# A nanobody interface with an iron-sulfur cluster biosynthesis protein

The target is an iron-sulfur cluster biosynthesis protein, or possibly one domain of it.

Target sequence: MLTLTDNATAIVSTLVSRQTEAPDAGLRIHSTATPDADGGARLAVLVTADPEPQDQVVEVSGTRLFLDEEAATALDDKVLDAGVDEEGAVSFAVMPQAQVA

Starting nanobody, numbered sequentially along the chain: QVQLVESGGGLVQAGGSLRLSCAASESLSSFHAMGWFRQAPGPEREFVATITLFGGRTYYRNSVKGRFTISRDNAKNTVYLQMNNMKPEDTAVYYCAAIPRNPGGEFTDKFYWGQGTQVTVSS

In silico complex, binder last:
Amino acid sequence: MLTLTDNATAIVSTLVSRQTEAPDAGLRIHSTATPDADGGARLAVLVTADPEPQDQVVEVSGTRLFLDEEAATALDDKVLDAGVDEEGAVSFAVMPQAQVA
Amino acid sequence: QVQLVESGGGLVQAGGSLRLSCAASESLSSFHAMGWFRQAPGPEREFVATITLFGGRTYYRNSVKGRFTISRDNAKNTVYLQMNNMKPEDTAVYYCAAIPRNPGGEFTDKFYWGQGTQVTVSS
């Protein structure tokens, strides 16, 4: 199961609310390319009002994520983190499963 | 090509301390986070600690919480793991890992890895 850091939850919630007032909106995460020989997935994000029919929906503290099939596989048992740099740029990262009891 | 070089491993008595260093070939600002994993004899590396390079948020494996501290020195492009009150079960090869920073809404689940440093805790 994918989990989010508190920072990621706050940032995703802010991104969604700034782009739409749709009540069921969330951040969609989807694969943009086939993984190459070093085995990494490439994932992209977009704010959307609704999931696609085959998306996995994850909800944390009222924040919604929609994962396409490849993203759901790549992010299973992972932690999504997000940060904002000094210039205001948002970035996302996959972190290892946190050891939270 | 990102390179991570661990140092500071060695032999220590139970209850003792070691400090591991991981020097990166790039500015730490090019990463989202850096951290440490370890592998005892067995199939899997286990998470030990991470620190985010913006904001300095830290996360620890429960079994090391309160005993290990991760920190960084941006001027030296280096992340540290201070390991106190060490136990025989901490014996492992310790690997530094870095998570790339990808502004612009794309990211990867790929990490960069060092070659590892042996830590042995004798009873």

Every structure and binding effect described here is a computational prediction, not a measurement.

## Binder Tyr59 and the CDR3 loop

The first design changes binder Tyr59 to Arg in CDR2 and Asp109 to Glu in CDR3. Tyr59 rests against target Met95, while Asp109 hydrogen-bonds to the backbone of target Ala41 and touches Val94. Our model suggests that the pair hinders recognition, so the starting nanobody remains the current lead. Arg59 keeps the Met95 contact and bonds to the backbone of target Pro96, but Glu109 loses the Ala41 bond. The longer acid may fit poorly, though either edit could be responsible.

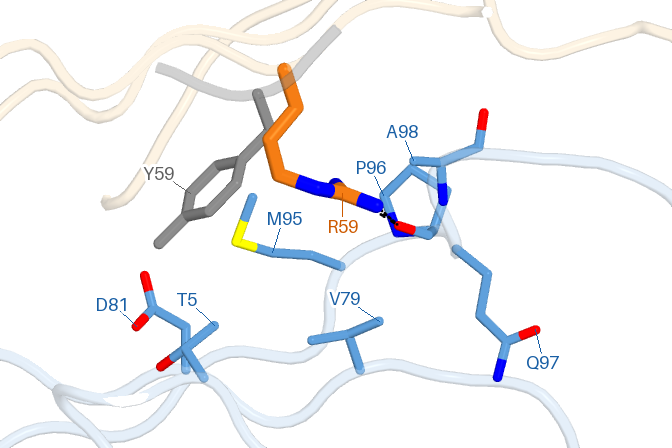
Tyr59 to Arg, with the old side chain in gray, the new one in orange, and target residues including Met95 and Pro96 in blue. Here and below, any dashes link polar atoms that lie close in one sampled model; the text follows the consensus of the predictions, so the two can differ.

The next design combines Pro103 to Glu with Asp109 to Ser. Binder Pro103 only grazes target Ala89, Val90 and Ser91, and Asp109 meets target Ala41 and Val94. The predicted interface is far less stable than the current lead's. Ser109 keeps both partners and adds a main-chain bond to Ala41, while Glu103 finds no lasting contact. These contacts do not explain the loss, although proline's rigidity may help shape the loop.

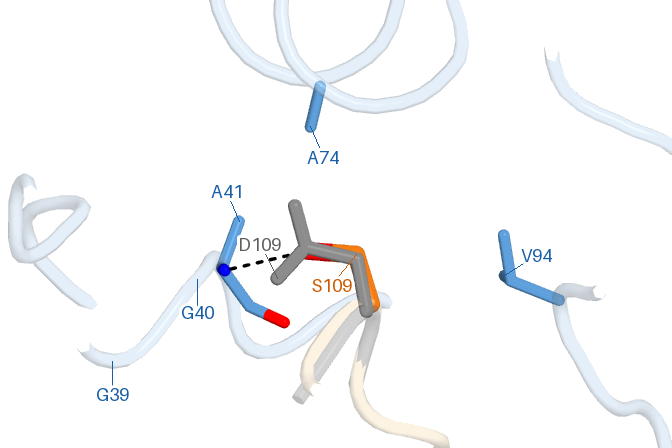
Asp109 to Ser, with target Gly40, Ala41 and Val94.

Another design pairs Tyr59 to Phe with Gly105 to Leu. Binder Tyr59 lies on target Met95, and Gly105 shares a main-chain hydrogen bond with target Val45. Adding these edits is expected to leave binding about the same, and neither is kept. Phe59 touches target Thr5 as well as Met95, while Leu105 keeps the bond and leans on target Val45 and Phe92. The extra contacts bring no evident net benefit.

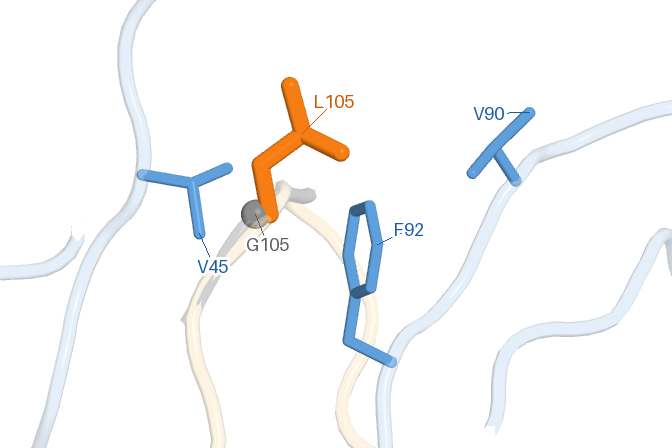
Gly105 to Leu, with target Val45, Val90 and Phe92.

## Around target Asp85, Met95 and Arg42

Arg101 to Pro replaces a CDR3 residue that forms a salt bridge with Asp85, on a target strand. Under this edit, predicted affinity falls sharply. The model no longer places the nanobody reliably, so there are no new contacts to read. Proline removes the charge pair and restricts the backbone, and both may contribute.

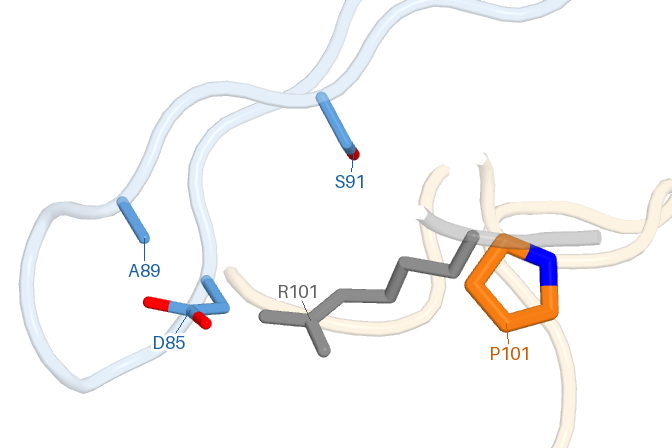
Arg101 to Pro, with target Asp85, Ala89 and Ser91.

Ile99 to Leu comes together with Asp109 to Gln. Binder Ile99, early in CDR3, sits against target Met95, and Asp109 contacts target Ala41 and Val94. The pair is worth a look because it greatly impairs modelled binding. No dependable bound arrangement emerges. Altered branching at position 99 or extra length at 109 could spoil the fit, but this design cannot separate them.

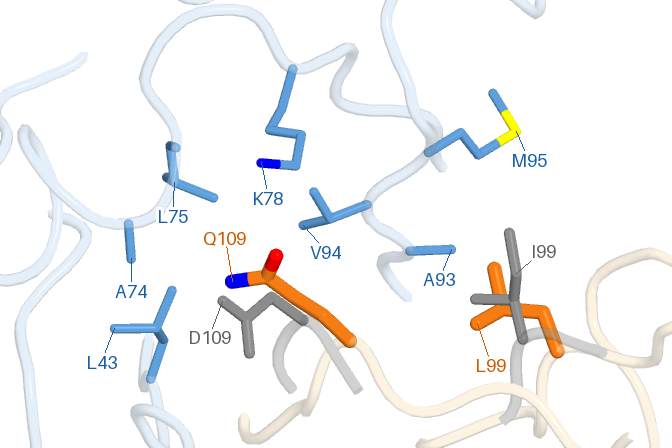
Ile99 to Leu and Asp109 to Gln, with target residues including Leu43, Val94 and Met95.

The next design makes the edits Tyr59 to Leu and Phe111 to Leu. Both binder rings touch target Met95, and Phe111, in CDR3, also meets Pro96. Our model suggests that the edits severely hinder recognition. The nanobody's position becomes uncertain. Leucine is hydrophobic but lacks a broad, flat face, so a ring may matter at one or both sites.

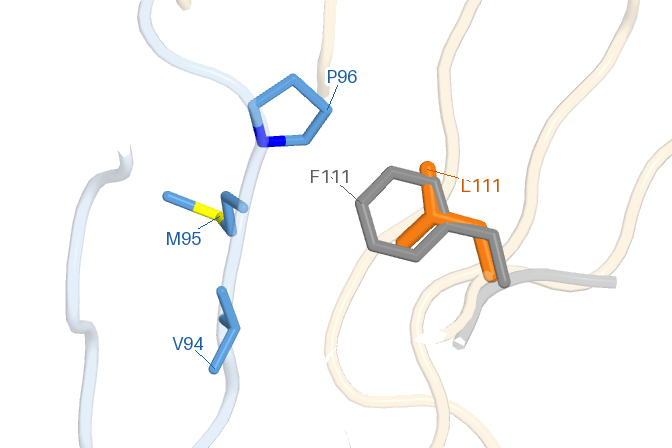
Phe111 to Leu, with target Val94, Met95 and Pro96.

Arg57 to Asn is combined with Glu106 to Arg. Binder Arg57, in CDR2, forms a salt bridge with target Asp81, bonds to the Ala82 backbone and touches Asn7, while binder Glu106 lies against target Ala44. The computed interface is plausibly less stable than the current lead's. Asn57 merely brushes Asn7, and Arg106 brings positive charge close to target Arg42. Repulsion is a likely cost, though the lost Arg57 contacts may add to it.

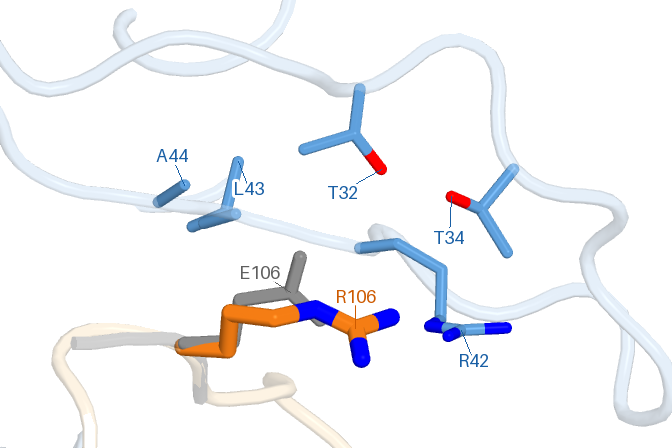
Glu106 to Arg, with target Thr32, Arg42 and Ala44.

Ile99 to Gln, made alone, changes a binder side chain that rests on target Met95. This edit is expected to make binding much weaker. The model settles on no clear complex. A polar amide probably suits methionine poorly, and the earlier leucine design leaves open that isoleucine's shape matters too.

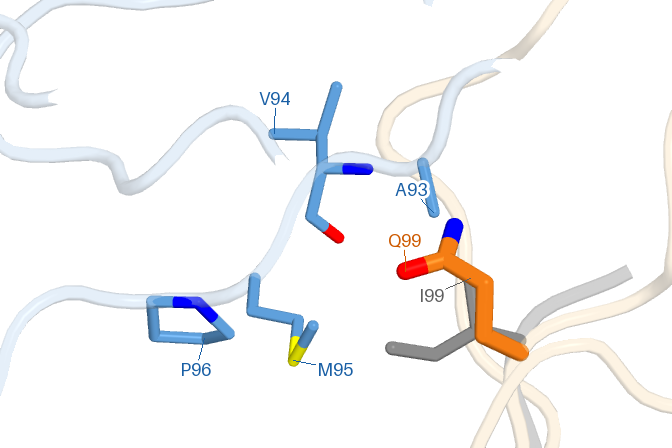
Ile99 to Gln, with target Ala93, Val94, Met95 and Pro96.

Arg101 to Glu reverses the binder charge that pairs with target Asp85. Under this edit, predicted affinity goes down. Glu101 hydrogen-bonds to target Ser91, and binder Asn102 and Gly104 gain bonds to the target backbone at Phe92 and Val90. These apparently fail to repay the lost salt bridge. Both replacements of Arg101 point to a useful positive charge, with proline perhaps costing more because it also distorts the loop.

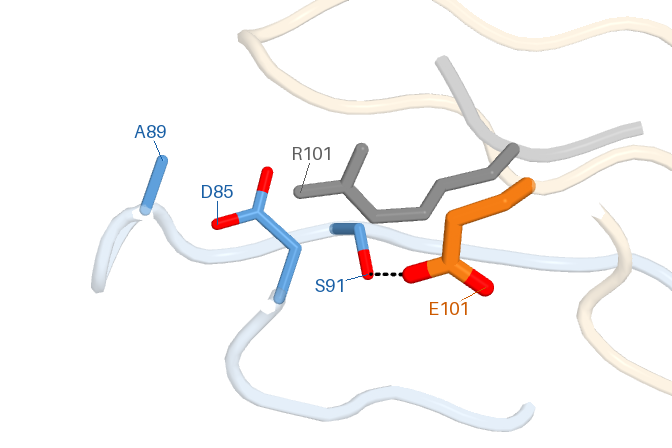
Arg101 to Glu, with target Asp85, Ala89 and Ser91.

## Target Asp81 and the Ala41 backbone

His32 to Trp, in CDR1, accompanies Arg57 to Met. Binder His32 hydrogen-bonds to target Asp81 and touches Ala82 and Ala93, while Arg57 engages target Asn7, Asp81 and Ala82. The pair is of interest because it hardly moves predicted binding, and the current lead stands. Trp32 keeps the histidine's contacts and reaches target Ser91 and Phe92, whereas Met57 has no lasting partner. A gain may offset a loss, or neither edit may matter much.

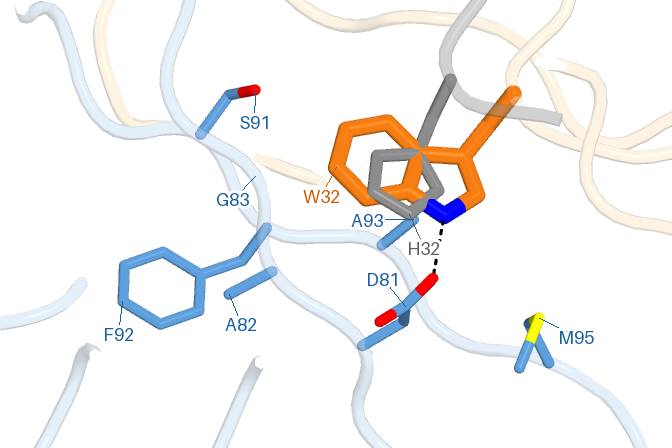
His32 to Trp, with target Asp81, Ala82, Ser91, Phe92 and Ala93.

Asp109 to Asn alters the binder residue that bonds to the target's Ala41 backbone and touches Val94. Our model suggests that this edit enhances recognition, and the design becomes the current lead. Asn109 keeps both contacts and adds target Gly40. Binder Lys110 gains a salt bridge with target Asp36, though binder Gly105 loses its bond to target Val45. Asparagine is about the size of aspartate but is neutral and can donate hydrogen bonds, which probably suits a site lined by backbone and a valine.

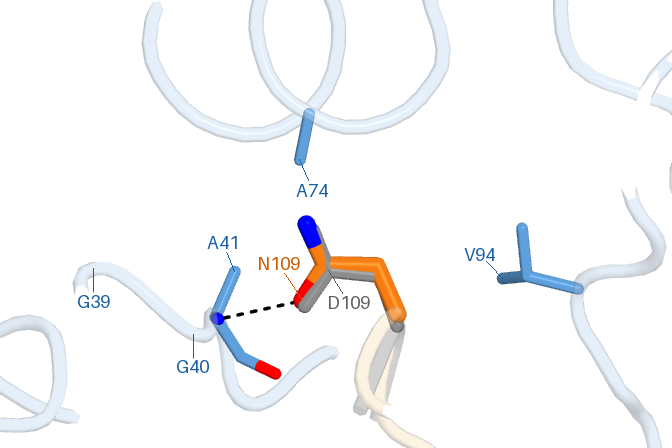
Asp109 to Asn, with target Gly39, Gly40, Ala41 and Val94.

On this background, a design changes Glu106 to Gln and Asn109 to Met. Binder Glu106 now has a salt bridge with target Arg42 and a hydrogen bond to Thr32, and Asn109 meets target Gly40, Ala41 and Val94. The modelled interface is far less stable. No trustworthy placement remains. Glutamine cannot form the salt bridge and methionine lacks asparagine's polar amide, so either could explain the loss.

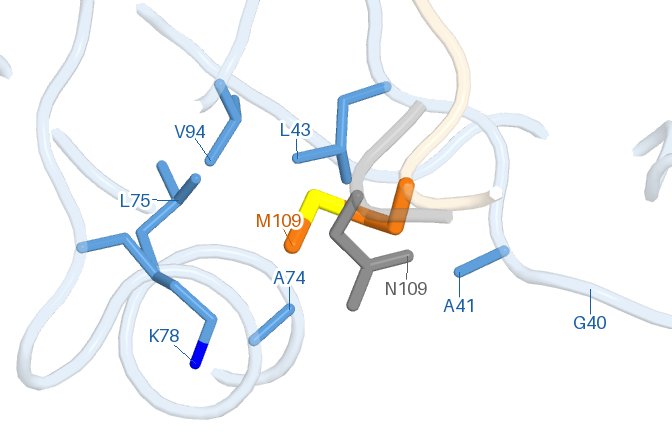
Asn109 to Met, with target residues including Gly40, Ala41 and Val94.

Thr52 to Gln lengthens a CDR2 residue that only skims target Asp81. Adding it to the current lead is predicted to make binding much weaker. The bound orientation is unresolved, and so faint an original contact does not explain the effect. The compact threonine may support CDR2, or glutamine may crowd its neighbours.

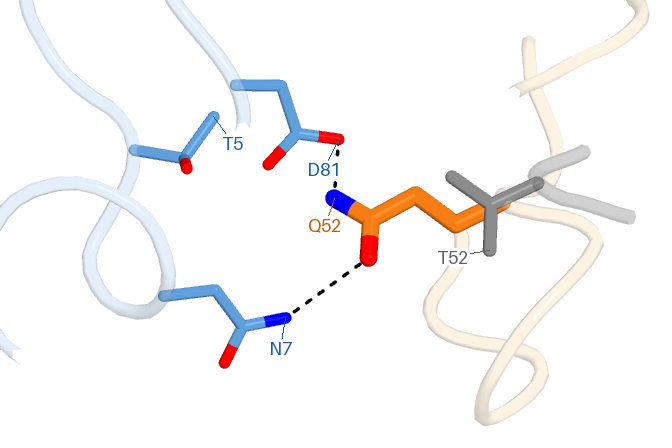
Thr52 to Gln, with target Thr5, Asn7 and Asp81.

## The target's strands and the binder's CDR2 edge

Gly105 to Leu is now paired with Phe111 to Tyr. In the current lead, binder Gly105 lies loosely beside target Leu43, Ala44 and Val45, and Phe111 touches target Pro96. Under these edits, predicted affinity goes up, and both are carried forward. Leu105 nestles against Val45 and restores the main-chain bond, while Tyr111 trades the Pro96 contact for a bond to the backbone of target Val94. Binder Asn102 and Gly104 also bond to the target backbone at Phe92 and Val90. A closer fit of CDR3 to these strands is the likely reason, but neither edit can take the credit alone.

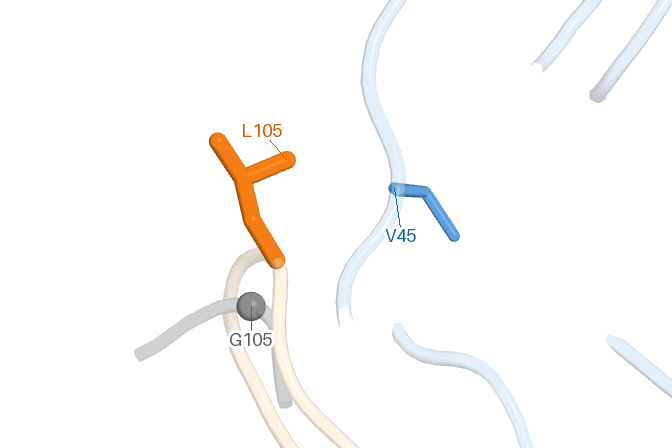
Gly105 to Leu, with target Val45.

Arg57 to Ile removes the binder's salt bridge with target Asp81. The edit merits a look because it leaves computed binding about where it was, and it is not kept. Ile57 makes only glancing contact with target Asn7. The bridge seems to contribute little here, which fits the methionine design and suggests that Glu106 to Arg may be the costlier half of its earlier pair.

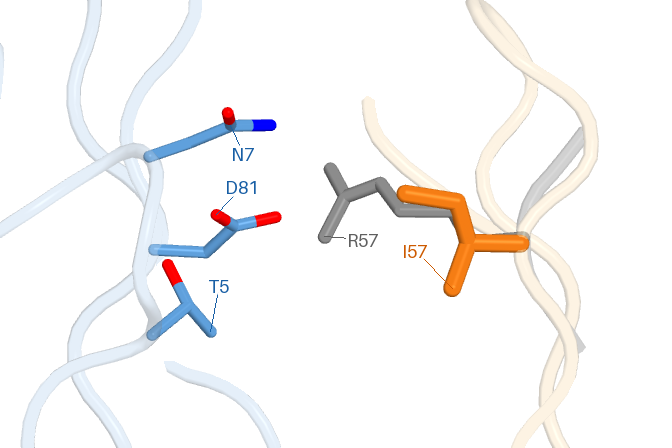
Arg57 to Ile, with target Thr5, Asn7 and Asp81.

Gly55 to Asp adds a side chain at a CDR2 position with no persistent target contact. Our model suggests that the edit enhances recognition, and it joins the current lead. Asp55 scarcely reaches target Asn7, but neighbouring binder Phe54 now rests on target Gly83. Direct contacts explain little, so the benefit may come from a shift in the loop.

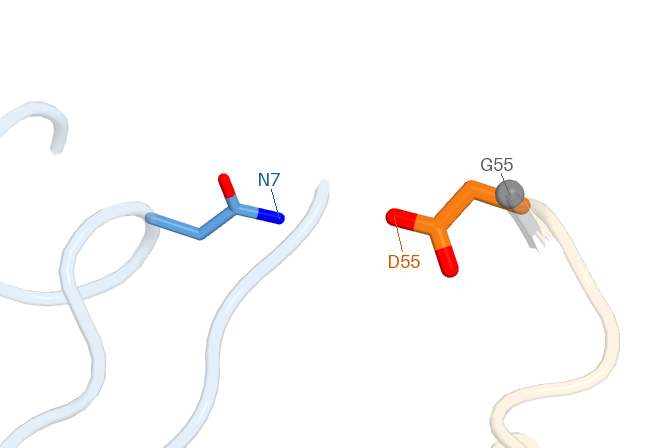
Gly55 to Asp, with target Asn7.

## The interface as a whole

The best design carries Gly55 to Asp, Gly105 to Leu, Asp109 to Asn and Phe111 to Tyr. It is predicted to bind far better than the starting nanobody, and its interface is modelled with confidence.

Final sequence: QVQLVESGGGLVQAGGSLRLSCAASESLSSFHAMGWFRQAPGPEREFVATITLFDGRTYYRNSVKGRFTISRDNAKNTVYLQMNNMKPEDTAVYYCAAIPRNPGLEFTNKYYWGQGTQVTVSS

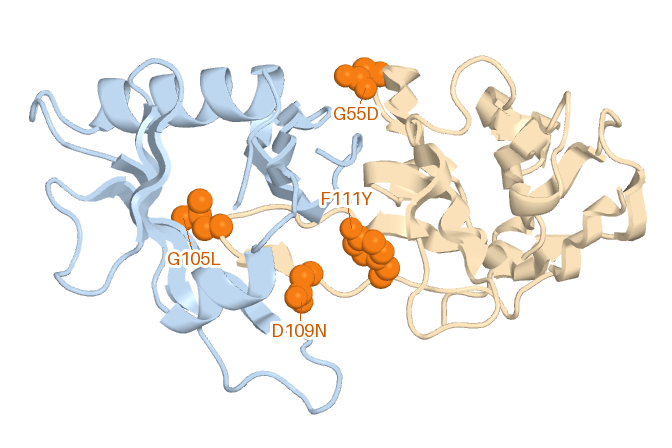
The whole final complex, with the target in pale blue, the binder in pale orange, and side chains that differ from the start as orange spheres.

The predictions favor a binder whose CDR3 hydrogen-bonds to the target backbone around Ala41 to Val45 and Val90 to Val94. At its centre, binder Phe107 sits among target Ile29, Leu43, Val45, Leu80, Phe92 and Val94. It looks like a hydrophobic anchor, although no edit tests it. Around it, the favored binder residues are a small neutral amide at 109, and leucine at 105 together with tyrosine at 111.

Near target Met95, the predictions favor keeping binder Ile99 and aromatic rings at 59 and 111. They also favor a positive charge at binder position 101, facing target Asp85, and probably a negative one at 106, facing target Arg42, though the evidence for 59, 106 and 111 comes only from paired edits. In CDR2 they favor threonine at 52 and aspartate at 55, while position 57 appears tolerant.

The edits to avoid, on these predictions, are proline or glutamate at 101 and glutamine at 52 or 99. Longer side chains at 109, loss of Pro103 and a positive charge at 106 are also suspect, although none is tested alone.